# Mutating a minibinder against a Sphingomonas DUF2383 protein

A phenylalanine on a loop marked the binding site of the target, a DUF2383 domain-containing protein from Sphingomonas sp. YR710. The rest of the site was largely hydrophobic, with several lysines and arginines.

Target: MGEQREHPAVIGLLIGVTRKMIDSAIAFEVAASEARNFSYYAVLEQRASERRLVATRFQSLLRSLGHRPPLRGTFMALARRVIGRILHRLFANEAIIIGLFNRAEEKSVASFEELLNHRDISERTRAVIEHEYKSVSDGYIMFQELEAELTHRNLGGDW

Starting 94-residue minibinder: MSRRRRRRAARARREIERRLAELIAVLEEAIRRGGGGDEEISREKERLADAVLASPDEEIDLLGAAAGLLMKMAEDPEDILLVARTLREKIRRL

The predicted pose of the binder on its target:
């Protein structure tokens, strides 16, 4: 078996996206824990689960390419402190929190697109990333709909 | 709260306010220029996180942890600025 090769620039981008997926999973888990009694809990938990799966698959890809993947995000110490309704202490309006997440999801989609459009990306790596791109892109659309729903609810329900 | 803990809390709070002022200034400049300052923004975010972690005040620690999470998620300078200004306002009301 020959050693698998990938352009260093592509590896750097993949490491970055992997870390984003780990951090995103943690953020969605925290948001889900705050929303446990609300109708959108399932959406947040599903996003968290999907981000953990994407991260796992990218870690496996990085290992197969001969690289040590990021195993932890940058939020580990903060995550231990974000139990209970901590996000709501900062922003009481859930639409603001979801909007921040929605714009972060947009950046995640853009990061996948940068990888997919990289001229030096191998076909093997492209195929793996394309599979996960659909999940992330579908999640972004779903999150935009949630933000719109929460914004509409605040205008209609409180008027 | 003991006198020693109050002094530590006051010092930590002043450091947090200093780091917030610096982060807000860097963000405002980046927004006014239409970009740039990514390294400086990242550095000031880390300094703020360190200052929050050093605080013995539980409410500041919780607020700072929430802000830290949101600032890591929000990558856009305008969103980071919103979180930083909100954190500053919440701390000032304590």
């Amino acid at each position: 078996m020959g050693e698998q090769r990938e352009h260093p620039a592509v590896i750097g981008l993949l490491i970055g996206v992997t870390r984003k997926m780990i951090d995103s999973a943690i953020a969605f888990e925290v948001a889900a824990s705050e929303a446990r009694n609300f109708s959108y809990y399932a959406v947040l938990e599903q996003r968290a689960s999907e981000r953990r799966l994407v991260a796992t698959r990218f870690q496996s890809l990085l290992r197969s390419l001969g690289h040590r993947p990021p195993l932890r995000g940058t939020f580990m110490a903060l995550a231990r402190r974000v139990i209970g309704r901590i996000l709501h202490r900062l922003f009481a309006n859930e639409a603001i929190i979801i909007g921040l997440f929605n714009r972060a999801e947009e950046k995640s989609v853009a990061s996948f697109e940068e990888l997919l459009n990289h001229r030096d990306i191998s076909e093997r790596t492209r195929a793996v990333i394309e599979h996960e791109y659909k999940s992330v892109s579908d999640g972004y659309i779903m999150f935009q709909e949630l933000e719109a729903e929460l914004t509409h609810r605040n205008l209609g329900g409180d008027w | 709260m003991s006198r020693r803990r109050r002094r530590r809390a006051a010092r930590a709070r002043r450091e947090i306010e200093r780091r917030l002022a610096e982060l807000i200034a860097v963000l405002e400049e980046a927004i006014r220029r239409g970009g740039g300052g990514d390294e400086e923004i990242s550095r000031e975010k880390e300094r703020l996180a360190d200052a929050v972690l050093a605080s013995p005040d539980e409410e500041i620690d919780l607020l700072g942890a929430a802000a830290g999470l949101l600032m890591k998620m929000a990558e856009d300078p305008e969103d980071i600025l919103l979180v930083a200004r909100t954190l500053r306002e919440k701390i000032r009301r304590l």

Nothing was measured: all structures were modelled, and each effect on binding was computed from how favorably the modelled interface was rated.

Binder helices 3 and 4 supplied most of the starting interface. Each mutant was built on and compared with the reference, the best design up to that point. All mutations were in the binder.

## D61→V/A74→I/K90→Y

Predicted affinity decreased sharply with D61→V/A74→I/K90→Y, and no reliable complex emerged. Binder D61 had formed a salt bridge with target R81, which valine cannot make. Binder K90 had rested on target L90, while the loop residue A74 had no consistent partner. The lost charge pair may have mattered, but the mutations were not separated.

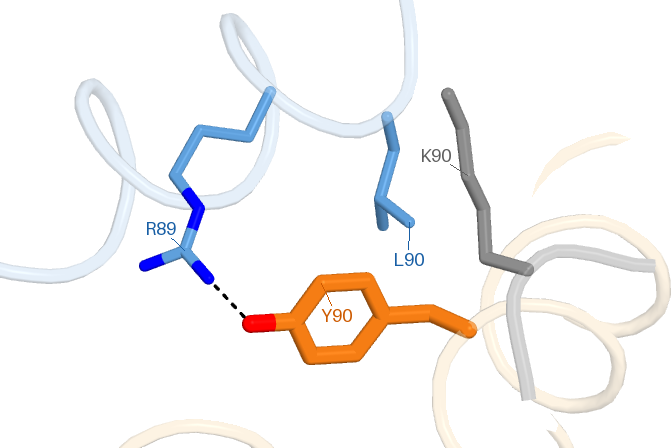
K90→Y near target R89 and L90, with the old side chain gray, the new one orange and target residues blue. Only one of the repeated predictions is pictured each time, with dashes for its possible hydrogen bonds; only those that persist from model to model count as bonds in the text.

## K72→Q

K72→Q was expected to enhance affinity and became the reference. On helix 3, the lysine had only packed against target F75. Glutamine kept that contact, and also packed against and hydrogen-bonded to target D23 and T74. Its neutral amide can both donate and accept hydrogen bonds, which probably suited these polar neighbors.

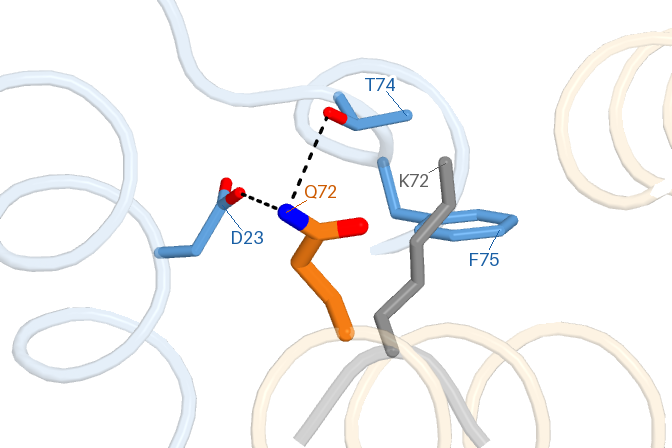
K72→Q with target D23, T74 and F75.

## A65→L

A65→L caused a large decrease in predicted affinity. The helix 3 alanine had just grazed target L78 and I86, whereas leucine packed against both and against target V82. More hydrophobic contact was therefore no guarantee of a better design. The contacts did not explain the loss, though extra bulk may have disturbed how the helix sat.

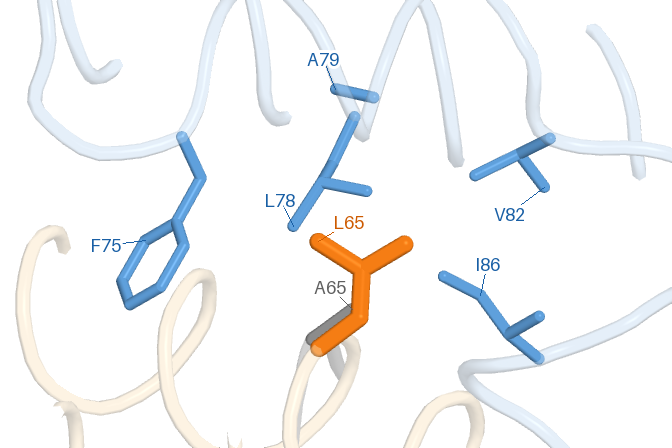
A65→L among target L78, V82 and I86.

## Q72→M

Predicted affinity fell with Q72→M. Methionine still lay against target D23 and F75, but lost the contact with T74 and could not reproduce the amide's hydrogen bonds. In this background, those bonds seemed worth more than added hydrophobicity.

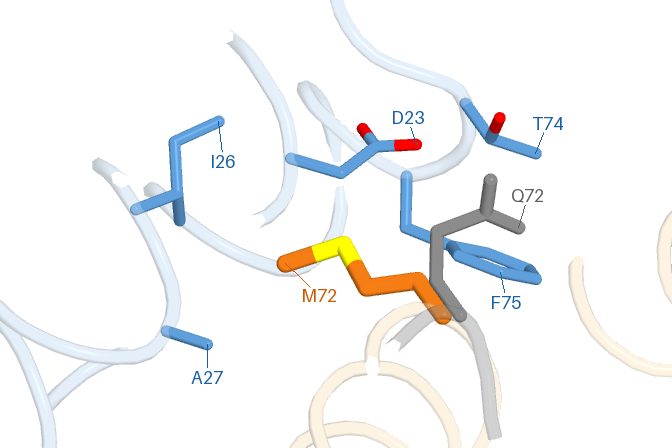
Q72→M beside target D23, T74 and F75.

## E46→H/E59→D/L62→F

The mutant E46→H/E59→D/L62→F was expected to reduce affinity greatly and could not be placed confidently on the target. Binder E46, on helix 2, had no stable contact. On helix 3, E59 had paired with target R89, and L62 had packed on target I86 and R89. A shorter acid might have missed the arginine, or a rigid ring might have fitted poorly.

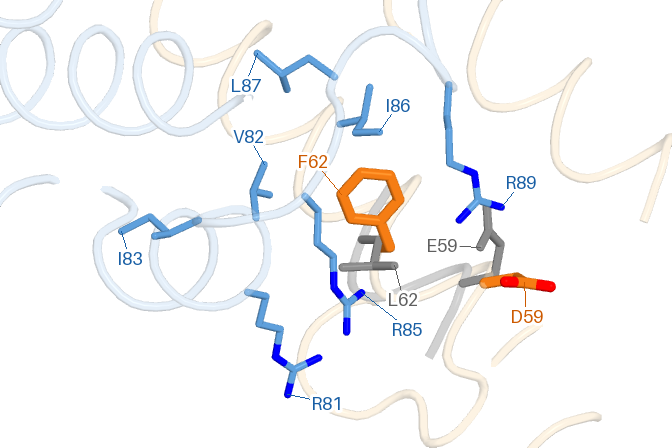
L62→F and E59→D near target I86 and R89.

## Q72→P

With Q72→P, predicted affinity dropped steeply and the binding mode became uncertain. The glutamine's hydrogen bonds to target D23 and T74 were no longer possible. Proline also lacks the backbone NH that a helix needs, so it may have distorted helix 3 beside target F75.

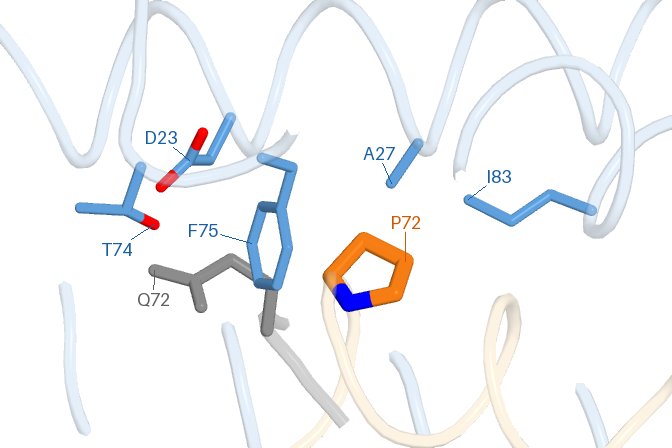
Q72→P near target D23, T74 and F75.

## V52→T/L53→D/E59→R

V52→T/L53→D/E59→R was expected to reduce affinity severely, with no dependable placement of the binder. On helix 2, V52 had brushed target R81 and L53 had packed on target L78. The mutant put an acid in place of that hydrophobic contact and a positive charge in place of the acid facing target R89. Either could have been costly.

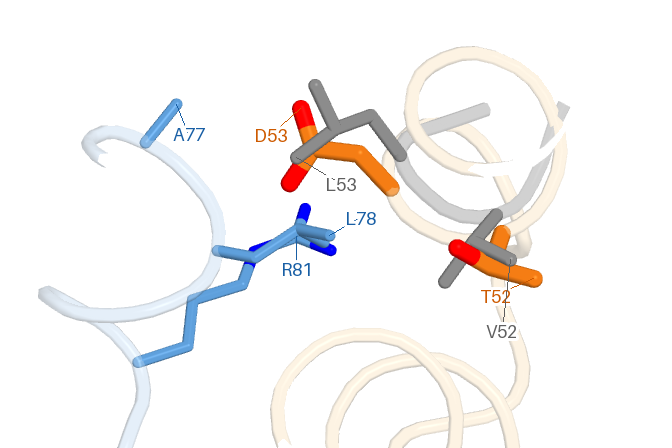
L53→D and V52→T overlaid on the earlier design's pose, near target A77, L78 and R81.

## L53→F/L70→K/L87→F

A large loss of predicted affinity followed L53→F/L70→K/L87→F, and no convincing complex formed. Binder L70, on helix 3, had sat among target L87, F91, L100 and F101, an unfavorable setting for a charge. Lysine there was a plausible cause, although phenylalanines also replaced binder L53 and L87, which had touched target L78 and L90, respectively.

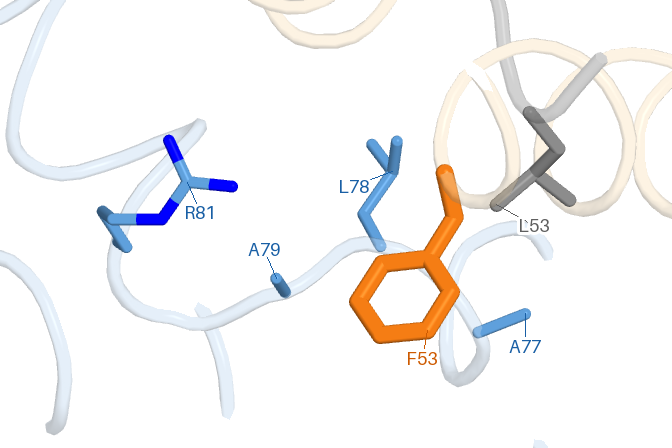
L53→F near target A77, L78 and R81.

## A67→Y

A67→Y alone lowered predicted affinity drastically and left the binder's position unresolved. The helix 3 alanine had made only marginal contact with target L90. As at binder position 65, light contact apparently did not mean spare room, and the ring may have crowded the target or the binder's own helices.

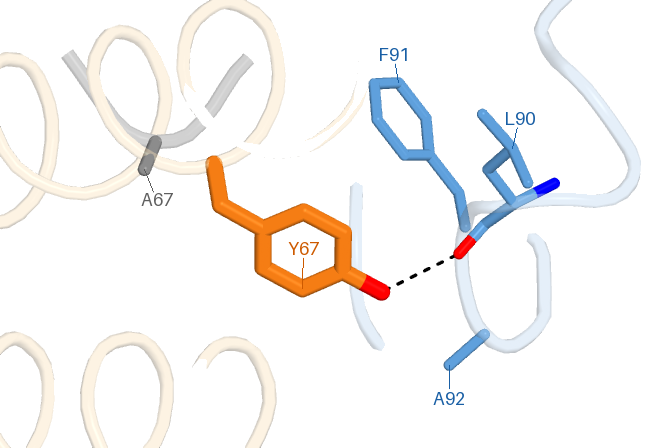
A67→Y near target L90 and F91.

## G68→N

Predicted affinity was essentially unchanged by G68→N, so the reference kept its glycine. Both residues only skimmed target F75 from helix 3. This position seemed to have room for a modest polar side chain but nothing to gain from it.

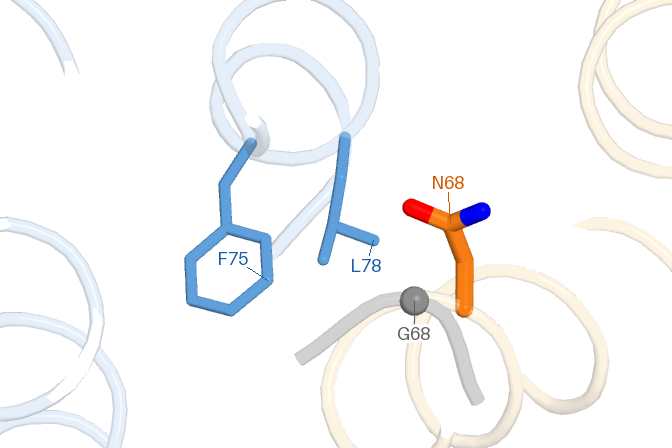
G68→N beside target F75 and L78.

## E46→D/E59→P/L82→Q

For E46→D/E59→P/L82→Q, predicted affinity decreased heavily and no trustworthy pose was found. Binder E46 had lacked a regular partner, but proline removed the acid that paired with target R89 and risked bending helix 3. On helix 4, glutamine replaced a leucine that had packed on target F91. Their separate costs remained unknown.

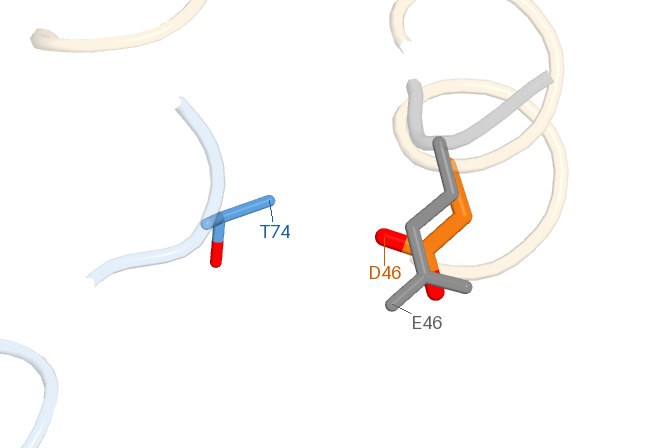
E46→D overlaid on the earlier design's pose, near target T74.

## E75→D/V83→L/L87→N

E75→D/V83→L/L87→N was expected to reduce affinity markedly, and the complex was poorly defined. Binder E75 had reached from its loop to pair with target K20 and lie against K107, perhaps too far for aspartate. On helix 4, V83 had packed on target F91 and L87 on target L90. Added bulk at the first or polarity at the second could also have contributed.

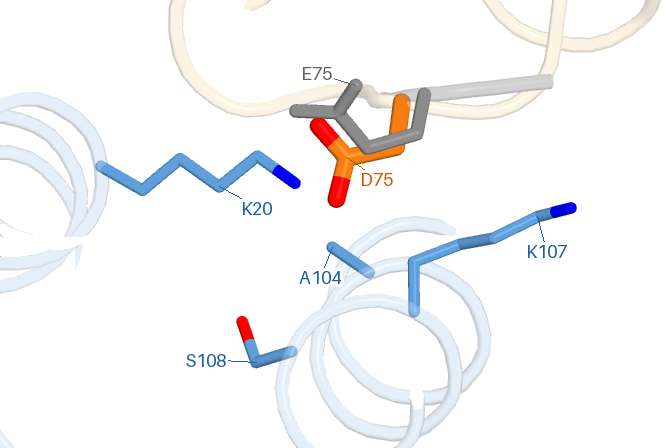
E75→D overlaid on the earlier design's pose, near target K20 and K107.

## L62→R

Predicted affinity increased with L62→R, which was carried forward. The helix 3 leucine had packed on target I86 and R89. Arginine kept the I86 contact and hydrogen-bonded to the backbone of target I83. Its long chain and polar tip apparently outweighed the nearby like charge of target R89.

The surroundings shifted too. Binder A49 met target L78, binder L63 moved from target R89 to I86, and binder K90 bonded to the target R89 backbone. Binder A66 left target L90, and binder Q72 lost its hydrogen bond to target T74.

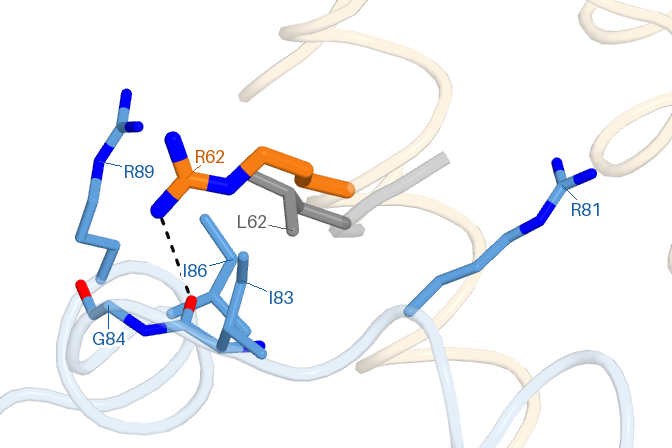
L62→R with target I83, I86 and R89.

## L69→M

L69→M was expected to enhance affinity substantially and became the new reference. Leucine had packed from helix 3 against target A27, V30 and F75. Methionine kept V30 and F75 but exchanged A27 for target A79, while binder M73 also left A27. A flexible, unbranched side chain may simply have fitted this hydrophobic patch better.

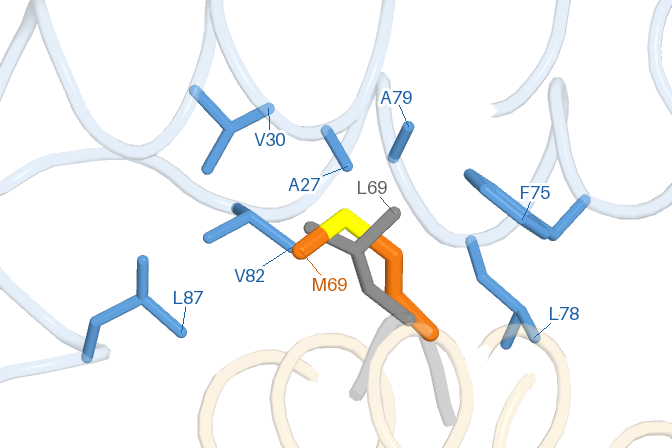
L69→M among target A27, V30, F75 and A79.

## D61→S/Q72→M/A74→Q

The mutant D61→S/Q72→M/A74→Q raised predicted affinity and was adopted. Binder S61 replaced the salt bridge to target R81 with a hydrogen bond. Binder Q74, where alanine had made no lasting contact, packed on target L100 and bonded to its backbone. Binder M72 packed on target T74 and F75.

Elsewhere, binder L70 gained contact with target L100, binder M73 moved from L100 back to target A27, and binder L53 lost a backbone hydrogen bond to target R81.

Q72→M had been unfavorable earlier, but by now the glutamine touched only target F75 and had no interface hydrogen bonds to lose. That may have made methionine acceptable, or the other mutations may have offset its cost. None could be credited individually.

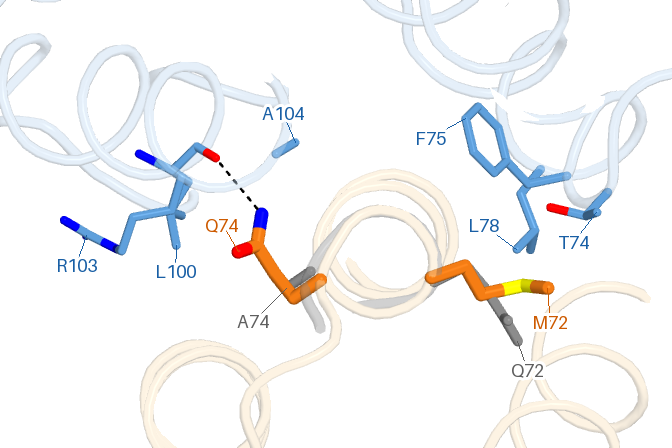
Q72→M and A74→Q with target T74, F75 and L100.

## The resulting design

This last mutant was the best overall, with a confidently modelled interface and predicted affinity far above that of the start. It carried D61→S/L62→R/L69→M/K72→M/A74→Q.

Final sequence: MSRRRRRRAARARREIERRLAELIAVLEEAIRRGGGGDEEISREKERLADAVLASPDEEISRLGAAAGMLMMMQEDPEDILLVARTLREKIRRL

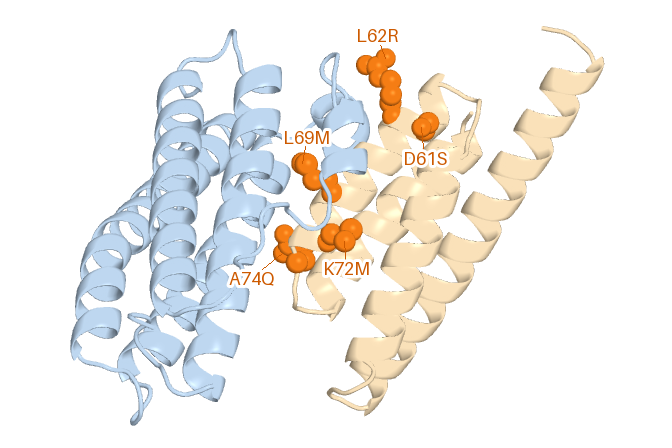
The final complex, with the target pale blue, the binder pale orange and side chains that differ from the start as orange spheres.

## What this target wants from a binder

The predictions favored a closely fitted hydrophobic center on binder helix 3. The clearest gain came from methionine at 69, against target V30, F75 and A79. Beside it, binder L70 covered target L87, F91 and L100, and binder M73 covered target A27, F75, F101 and A104. Binder L53 on target L78 and binder L82, V83 and T86 on target F91 extended this surface.

Around it, the best model paired binder acids with target bases: E58 with R81, E59 with R89, E75 with K20, D76 with K107 and D79 with R103. These pairs were never tested singly. Arginine was favored over leucine at binder position 62, although its backbone hydrogen bond was absent from the final model. Polar S61 and Q74 were favored as part of a group, and the choice between glutamine and methionine at 72 appeared to depend on context.

The predictions argued against bulky replacements for binder A65 and A67, and against proline at 72. More tentatively, since these mutations came in groups, they discouraged shortening or removing the acids at 59 and 75 and placing charged or polar side chains at the hydrophobic positions 53, 70, 82 and 87.